Engineer: What surface of mouse StAR-related lipid transfer protein 4 (Stard4) does this antibody Fv cover?

Target: ASISTKLQNTLIQYHSIKEDEWRVAKKVKDVTVWRKPSEEFNGYLYKAQGVMDDVVNNVIDHIRPGPWRLDWDRLMTSLDVLEHFEENCCVMRYTTAGQLLNIISPREFVDFSYTVGYEEGLLSCGVSVEWSETRPEFVRGYNHPCGWFCVPLKDSPSQSLLTGYIQTDLRGMIPQSAVDTAMASTLANFYSDLRKGLR

Starting design: VH: QVQLQESGPGLVKPSQTLSLTCTVSGYSISSGYYWGWIRQHPGKGLEWIGSIYHSGSTYYNPSLKSLVTISADTSKNQFSLKLSSVTAADTAVYYCAREVDYYDLEGYMDVWGQGTTVTVSS VL: DIQMTQSPSSVSASVGDRVTITCKASQGINSYLAWYQQKPGKAPEPLIYAASYLQSGVPSRFSGSGSGTDFTLTISSLQPEDFATYYCQQSYSTPYTFGQGTKLEIK

A model of the two together, with the target as the first chain:
């Protein structure tokens, strides 16, 4: 309960950051990705935004831990719910594929996930937690407070606006230029893959 | 060995619709990647026309958006370009290309067709 | 739209020479830049992606560098098969845009 409240408040704070603090990192295929220096680690806080051709509940149901995530998210290679607290929160462990021609090797994350109402829509947010079990085929990464806001599009109620905040410490020995390239492109491609999954 | 081959008429009259097809061999267009059209005007550089994601979503150059349609026929492993209301300015060599969809490399055209010349003339 | 400007427009060089071609973006594009080689009557062929990574099968005499607005393609020791036109292309934002080309000719 305390972690969920702090996490939610942090994401709402990110959602209030003024436009002039952000620098565009990539703008392709109806998605804009911005970044700014993270206050949580030596890296960037990324923001992504784009319109989805579906209603809020279905968009967020495809993002939050659940049965559809592995069907569409080609970066995510596995997902296990390790502890289930309530319908809207859990601890999950997931793994990712290699990126940038395997310059970034496969990662695993163990995250607390929490979904809650936000205005006329939803916020699905998460943060990595301590988990002692490790597996040698993965590098354990760390997600600092992150999440997805999804609200109805004002003049188009069958569409929604999806805004994400991501700050991932990939850990390991990776050139910074590779990290910067991979993070922005991964967020842009997330939207293309999610659109496929919603159909 | 992925190969792309453009086909279609080489001569089109002004105000008509230019229609080209790209046939893909060695890879199923529904299995991955973006599939794109690029043109090269005489004596000028290259211009991206648009791309279709393997799921069917389309993305167009805003300068052509109202005139262009890109579509796919997965049963024939083909994707197509239609450009309406053509003028002499649309005379170019037209290429189809595979745009990489590896998470962090999109926008890079790693396989190109041989190109087909289209002339718009009355 | 992001304008990509290449220089020089043409260069005349001898086999064995070191050749440098530049590409300048009208705004920052991070490292989202590709290089292509096009021989007469042929389609462009990929050389370099993400500013500095060689496409599979590209000889190591090719290299790319830069980030932000200024990028370079270098051929360390020119070979007869390298005489072609070279294009840069940004993938930072749609629409994707190309440089106007640099023609590399034998001296």
């Amino acid at each position: 309960a305390s972690i969920s409240t702090k996490l939610q408040n942090t994401l709402i704070q990110y959602h209030s950051i003024k436009e002039d603090e952000w620098r565009v990192a990539k703008k392709v295929k109806d998605v804009t990705v911005w970044r700014k220096p993270s206050e949580e680690f030596n890296g960037y806080l990324y923001k992504a935004q784009g319109v989805m051709d579906d209603v809020v509940n279905n968009v967020i149901d495809h993002i939050r831990p659940g049965p559809w995530r592995l069907d569409w998210d080609r970066l995510m290679t596995s997902l296990d719910v390790l502890e289930h607290f309530e319908e809207n929160c859990c601890v999950m462990r997931y793994t990712t594929a290699g990126q940038l021609l395997n310059i970034i090797s496969p990662r695993e994350f163990v995250d607390f996930s929490y979904t809650v109402g936000y205005e006329e829509g939803l916020l699905s947010c998460g943060v990595s937690v301590e988990w002692s079990e490790t597996r040698p085929e993965f590098v354990r990464g760390y997600n600092h407070p992150c999440g997805w806001f999804c609200v109805p599009l004002k003049d188009s109620p069958s569409q929604s606006l999806l805004t994400g905040y991501i700050q991932t410490d990939l850990r390991g020995m990776i050139p910074q230029s590779a990290v910067d390239t991979a993070m922005a492109s991964t967020l842009a491609n997330f939207y293309s893959d999610l659109r496929k999954g919603l159909r | 060995q992925v190969q792309l081959q453009e086909s279609g008429p080489g001569l089109v009259k002004p105000s008509q619709t230019l229609s080209l097809t790209c046939t893909v061999s060695g890879y199923s267009i529904s299995s991955g990647y973006y599939w794109g059209w690029i043109r090269q005007h005489p004596g000028k550089g290259l211009e991206w026309i648009g791309s279709i994601y393997h799921s069917g979503s389309t993305y167009y150059n805003p300068s052509l958006k109202s005139l262009v349609t890109i579509s796919a026929d997965t049963s024939k492993n083909q994707f197509s370009l239609k450009l309406s209301s053509v003028t002499a300015a649309d005379t170019a060599v037209y290429y189809c290309a595979r745009e990489v969809d590896y998470y962090d490399l999109e926008g890079y055209m790693d396989v190109w067709g041989q190109g087909t010349t289209v002339t718009v003339s009355s | 739209d992001i304008q990509m400007t290449q220089s020089p427009s043409s260069v005349s060089a001898s086999v064995g020479d070191r050749v440098t071609i530049t590409c300048k973006a009208s705004q920052g594009i991070n490292s989202y830049l590709a290089w292509y080689q096009q021989k007469p009557g042929k389609a462009p062929e990929p050389l370099i992606y993400a500013a500095s990574y060689l496409q599979s099968g590209v000889p190591s005499r090719f290299s790319g560098s830069g980030s932000g607005t200024d990028f370079t393609l270098t051929i360390s020791s020119l070979q007869p098969e390298d005489f072609a036109t070279y294009y840069c292309q940004q993938s930072y934002s749609t629409p994707y845009t190309f440089g106007q080309g640099t023609k590399l000719e034998i001296k």

Analyst: A lysine-rich strand, a helix face and neighboring loops bearing arginine and leucines. All structures and binding outcomes here are computed, not measured. Numbering runs sequentially along each chain, and residues without a heavy-chain or light-chain label are the target's.

Engineer: Light-chain T94 hydrogen-bonds to the K27 and K29 backbones and touches V28. What does T94E do to the strength of the complex?

Analyst: Strengthens it, in the prediction, making this variant the current lead. Glutamate keeps those contacts and adds a salt bridge to K29, the likely source of the gain.

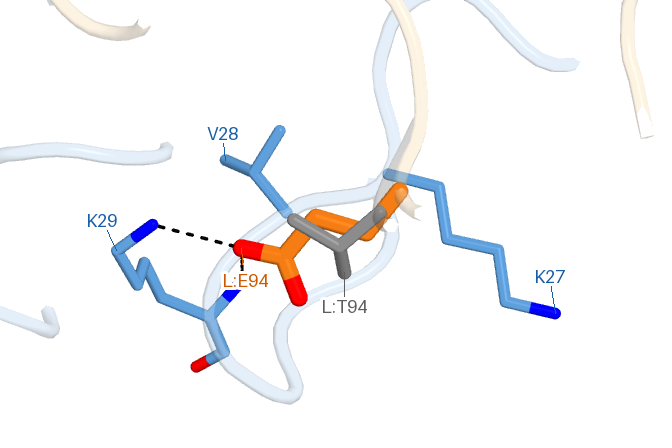
Light-chain T94E beside K27, V28 and K29, with the old side chain gray, the new orange and target residues blue. The close-ups each come from a single predicted structure, whose polar contacts are dashed; the discussion ignores those that don't recur across predictions.

Engineer: Heavy-chain L105 now has no stable contact, while light-chain E94 pairs with K29. Is heavy-chain L105A with light-chain E94T a downgrade?

Analyst: No, essentially a lateral move as modelled, so the current lead stays. The salt bridge disappears, and the contacts don't explain why that costs so little.

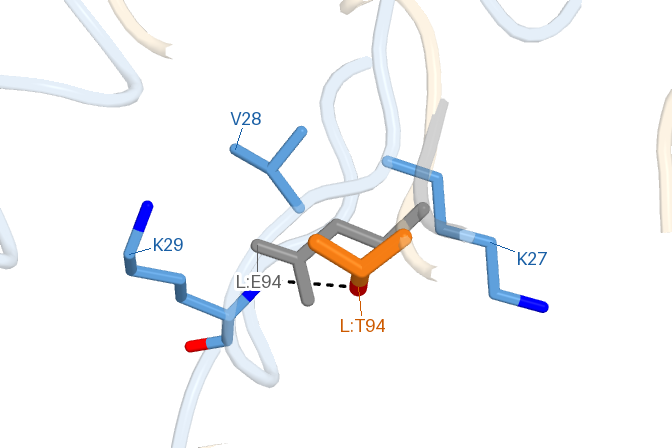
Light-chain E94T beside K27, V28 and K29.

Engineer: What would you expect from heavy-chain H54D and L105S with light-chain E94F? Only the glutamate consistently touches the target, along K27 to K29.

Analyst: Much weaker predicted binding. No reliable pose emerges, so contacts cannot identify the responsible substitution.

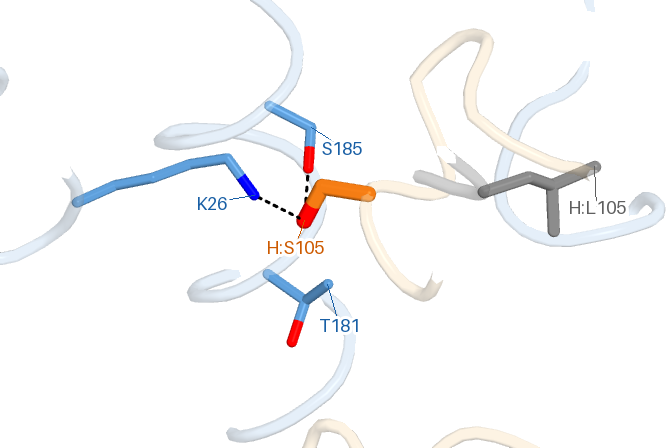
Heavy-chain L105S with K26, T181 and S185.

Engineer: Heavy-chain D104 hydrogen-bonds to the L100 backbone. How does heavy-chain D104W and L105S, plus light-chain E94T, stack up against the current lead?

Analyst: Behind it in predicted binding. Tryptophan rests against L100 and T181 but loses the hydrogen bond. That may contribute, along with the missing light-chain salt bridge.

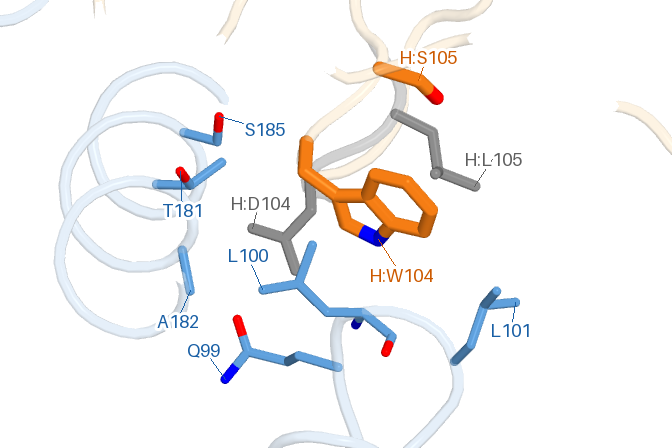
Heavy-chain D104W and L105S with Q99, L100, L101 and T181.

Engineer: Heavy-chain E106 lies against K26. In which direction do heavy-chain L105S and E106F with light-chain E94T push binding?

Analyst: Probably downward, as computed. Phenylalanine reaches K26, V28, K29, A188 and N189, but wider packing may not repay removing two negative charges near lysines.

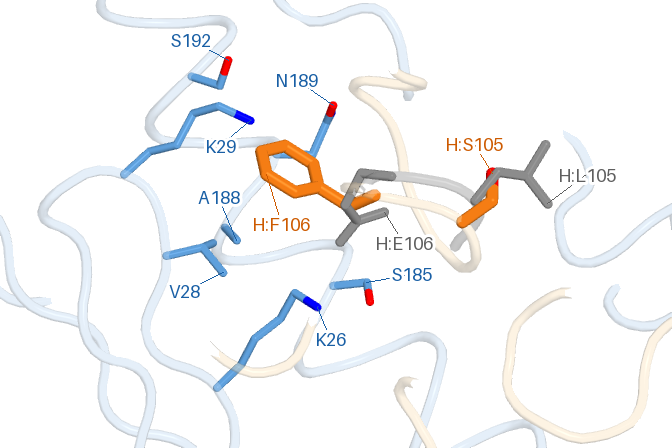
Heavy-chain E106F and L105S with K26, V28, K29, A188 and N189.

Engineer: Heavy-chain Y102 only grazes R74 and N189. Would heavy-chain Y102S and L105S with light-chain E94T be worth keeping?

Analyst: Yes, predicted binding improves greatly, and all three enter the current lead. Heavy-chain S102 hydrogen-bonds through its backbone to N189, and its neighbors gain packing against R74 and Q99. Shedding the ring may let the loop settle, though no substitution is isolated.

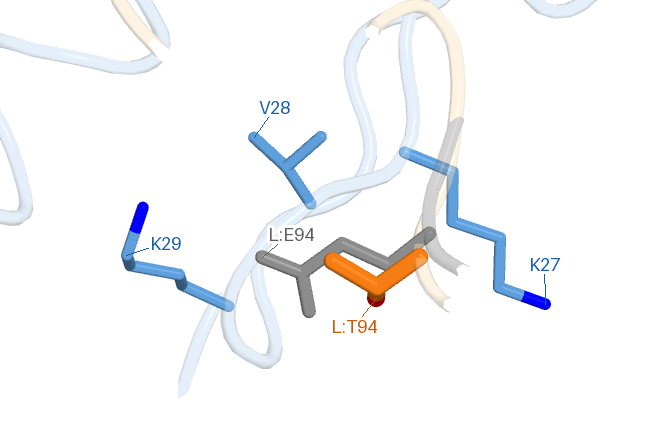
Light-chain E94T beside K27, V28 and K29.

Engineer: Heavy-chain Y34 contacts K29, S192 and K196; heavy-chain D104 contacts Q99 and L100; light-chain S93 meets K27. What do heavy-chain Y34D and D104S with light-chain S93W do to the complex?

Analyst: They are predicted to weaken it sharply. Without a trustworthy pose, the cause stays unresolved.

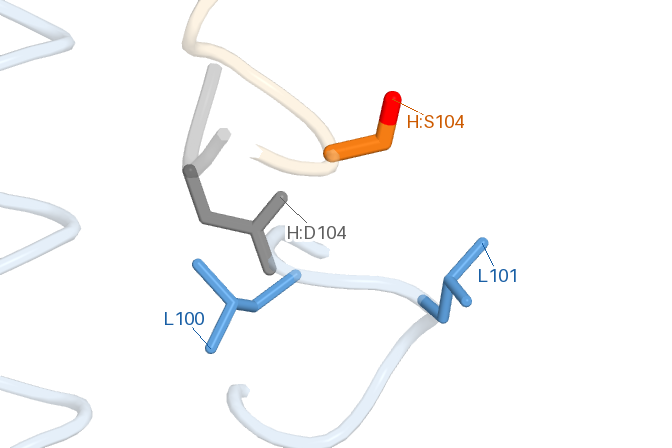
Heavy-chain D104S near L100 and L101, with the old binder overlaid on the new pose.

Engineer: Heavy-chain V100 has no lasting contact, and heavy-chain S102 bonds to N189. Is V100P with S102Y a downgrade?

Analyst: Yes, a large predicted downgrade. Tyrosine keeps the backbone bond and meets R74, but heavy-chain D101 loses its K196 salt bridge and its backbone bond to R74. Either proline's rigidity or tyrosine's bulk could disturb the loop.

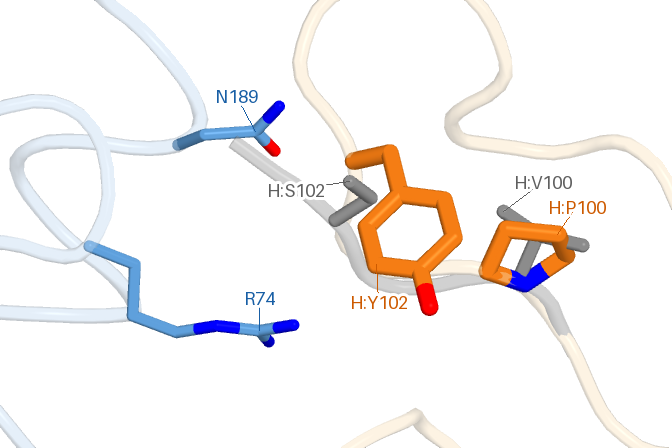
Heavy-chain S102Y and V100P with R74 and N189.

Engineer: Light-chain Y96 hydrogen-bonds to K29, which heavy-chain Y34 also touches. What would you expect from heavy-chain Y34D with light-chain Y96W?

Analyst: Little change in predicted binding, so neither is kept. Aspartate pairs with K29 and tryptophan meets V28, perhaps offsetting the tyrosines' lost hydrogen bonds. Heavy-chain Y34D is therefore tolerated, at least in this company.

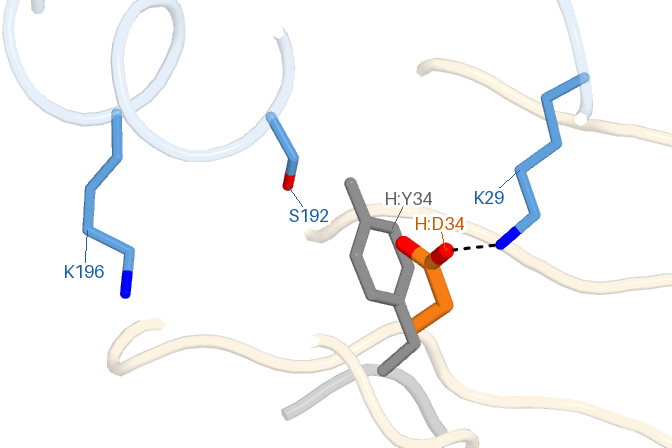
Heavy-chain Y34D with K29, S192 and K196.

Engineer: Light-chain S31 brushes T181, light-chain Y53 covers L100 and L101, and heavy-chain S102 holds N189. How does heavy-chain S102Y with light-chain S31Y and Y53L stack up?

Analyst: Far behind, as modelled. Light-chain Y31 reaches L100 and T181, but light-chain L53 loses contact. The backbone bond to N189 also goes, as does the salt bridge between heavy-chain D101 and R74. Any of these losses could matter.

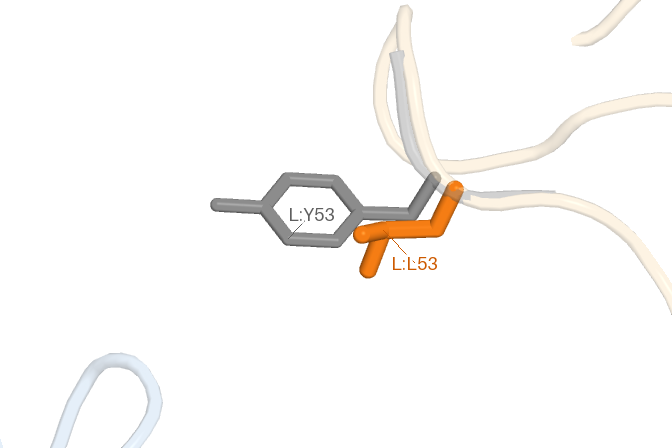
Light-chain Y53L, with the old binder overlaid on the new pose and no target residue close enough to draw.

Engineer: Heavy-chain G32 lacks a stable contact, heavy-chain S102 bonds to N189, and light-chain Y96 to K29. Which way do heavy-chain G32D and S102Y with light-chain Y96F push binding?

Analyst: Steeply downward, in the prediction. Aspartate gains an R74 salt bridge, but tyrosine bonds to the G98 backbone instead of N189, and phenylalanine lacks the hydroxyl for K29. Heavy-chain S102Y recurs in three large declines, making it a suspect, though it never appears alone.

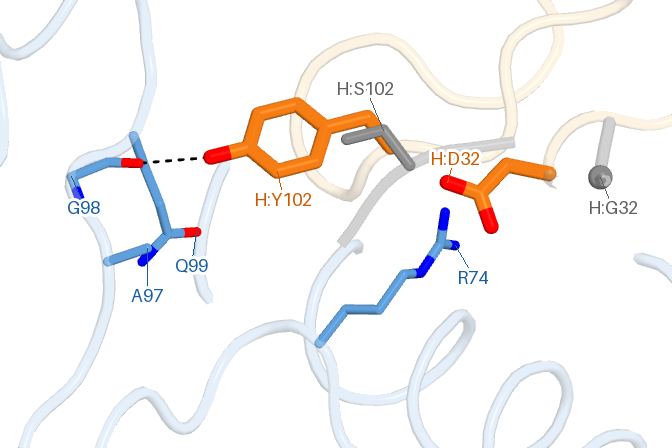
Heavy-chain S102Y and G32D with R74, A97, G98 and Q99.

Engineer: Heavy-chain S102 bonds to N189, which heavy-chain S105 skims. Light-chain A50 grazes T181, and light-chain Y92 lines V24 through K27. Would heavy-chain S102E and S105V with light-chain A50Y and Y92W be worth keeping?

Analyst: Yes, predicted binding improves slightly, and this becomes the current lead. Valine and tyrosine both meet L101, while tryptophan bonds to the A25 backbone and spans K26, T181 and A184. Glutamate only brushes R74. Added hydrophobic packing may help, but the credit cannot be divided.

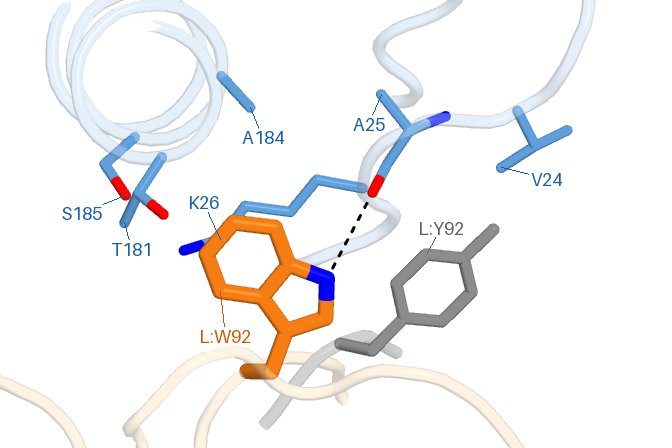
Light-chain Y92W with V24, A25, K26, T181 and A184.

Engineer: Light-chain T94 touches V28 and bonds to the K27 and K29 backbones. What does T94V do to the complex?

Analyst: Weakens it greatly, as computed, leaving no dependable pose. Valine has a methyl where threonine has a hydroxyl. Since glutamate also works here, the position probably needs a polar group near the target's backbone.

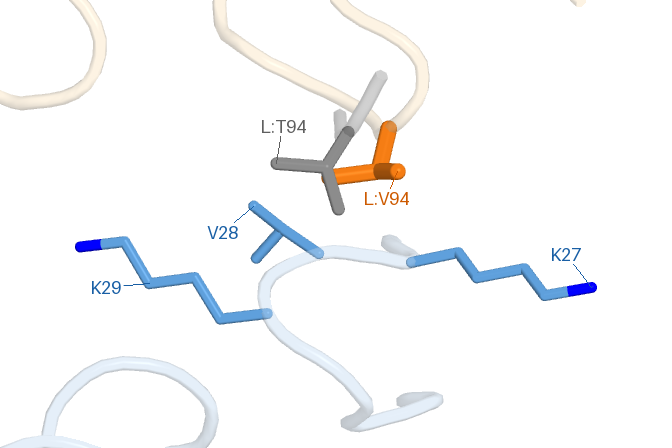
Light-chain T94V beside K27, V28 and K29.

Engineer: Heavy-chain V105 rests against L101. Is V105I a downgrade?

Analyst: No, a predicted lateral move, so valine stays. Isoleucine meets the same leucine, and its extra carbon apparently adds little.

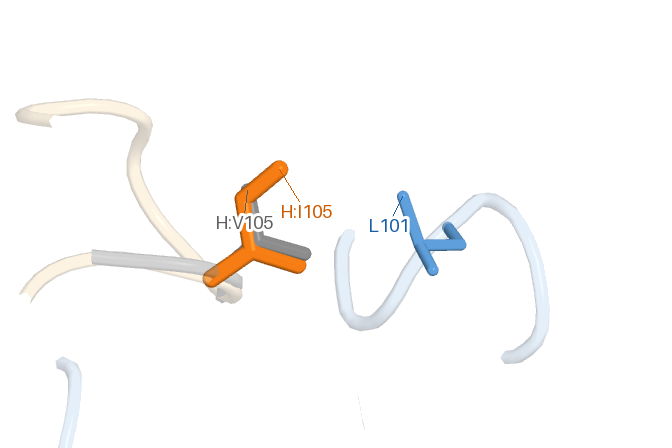
Heavy-chain V105I beside L101.

Engineer: Light-chain N30 bonds to T181, light-chain A34 has no persistent contact, and light-chain Y53 touches L101. Which way do N30Y, A34V and Y53T push binding?

Analyst: Nowhere; predicted binding stays about level, and none is kept. Tyrosine lies against D180 and T181, while neither other new residue holds a contact. That packing may balance the contacts lost at L101, including that of heavy-chain V105.

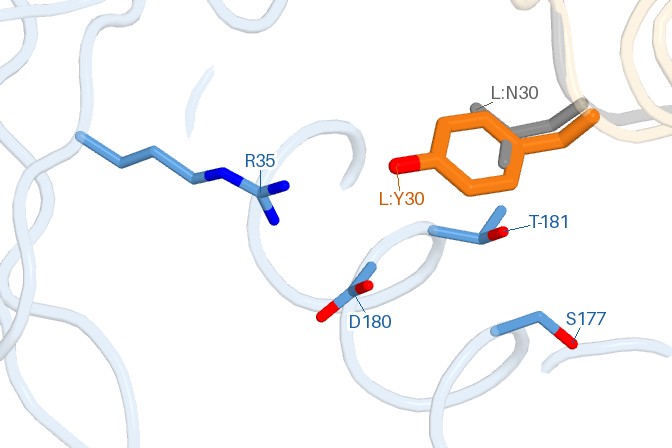
Light-chain N30Y with R35, S177, D180 and T181.

Engineer: Which design is best overall?

Analyst: The one carrying heavy-chain Y102E and L105V with light-chain A50Y and Y92W, predicted to bind far better than the start.

Final design: VH: QVQLQESGPGLVKPSQTLSLTCTVSGYSISSGYYWGWIRQHPGKGLEWIGSIYHSGSTYYNPSLKSLVTISADTSKNQFSLKLSSVTAADTAVYYCAREVDEYDVEGYMDVWGQGTTVTVSS VL: DIQMTQSPSSVSASVGDRVTITCKASQGINSYLAWYQQKPGKAPEPLIYYASYLQSGVPSRFSGSGSGTDFTLTISSLQPEDFATYYCQQSWSTPYTFGQGTKLEIK

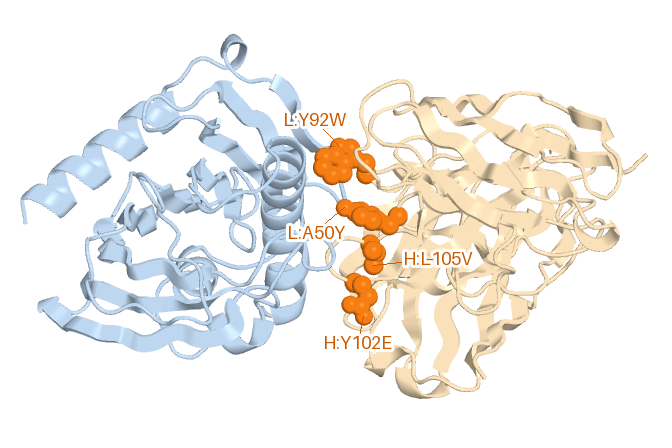
The final complex, with the target pale blue, the binder pale orange and side chains that differ from the start as orange spheres.

Engineer: What does this target want from a binder?

Analyst: The predictions favor acidic and polar partners for its basic residues. Heavy-chain E99 and light-chain Y96 engage K29, heavy-chain D101 bridges R74 and K196, and light-chain position 94 suits threonine or glutamate.

They also favor nonpolar packing around those bonds: heavy-chain Y103 against R74, L75 and the helix, light-chain W92 between strand and helix, and light-chain Y50 and Y53 at L101. Valine or isoleucine serves at heavy-chain position 105, beside heavy-chain D104 and its bond to the L100 backbone.

The clearest thing to avoid is valine at light-chain position 94. Combined variants also argue, less directly, against phenylalanine there, tyrosine at heavy-chain position 102, and replacing heavy-chain D104. Larger side chains that touch more of the target do not reliably improve predicted binding.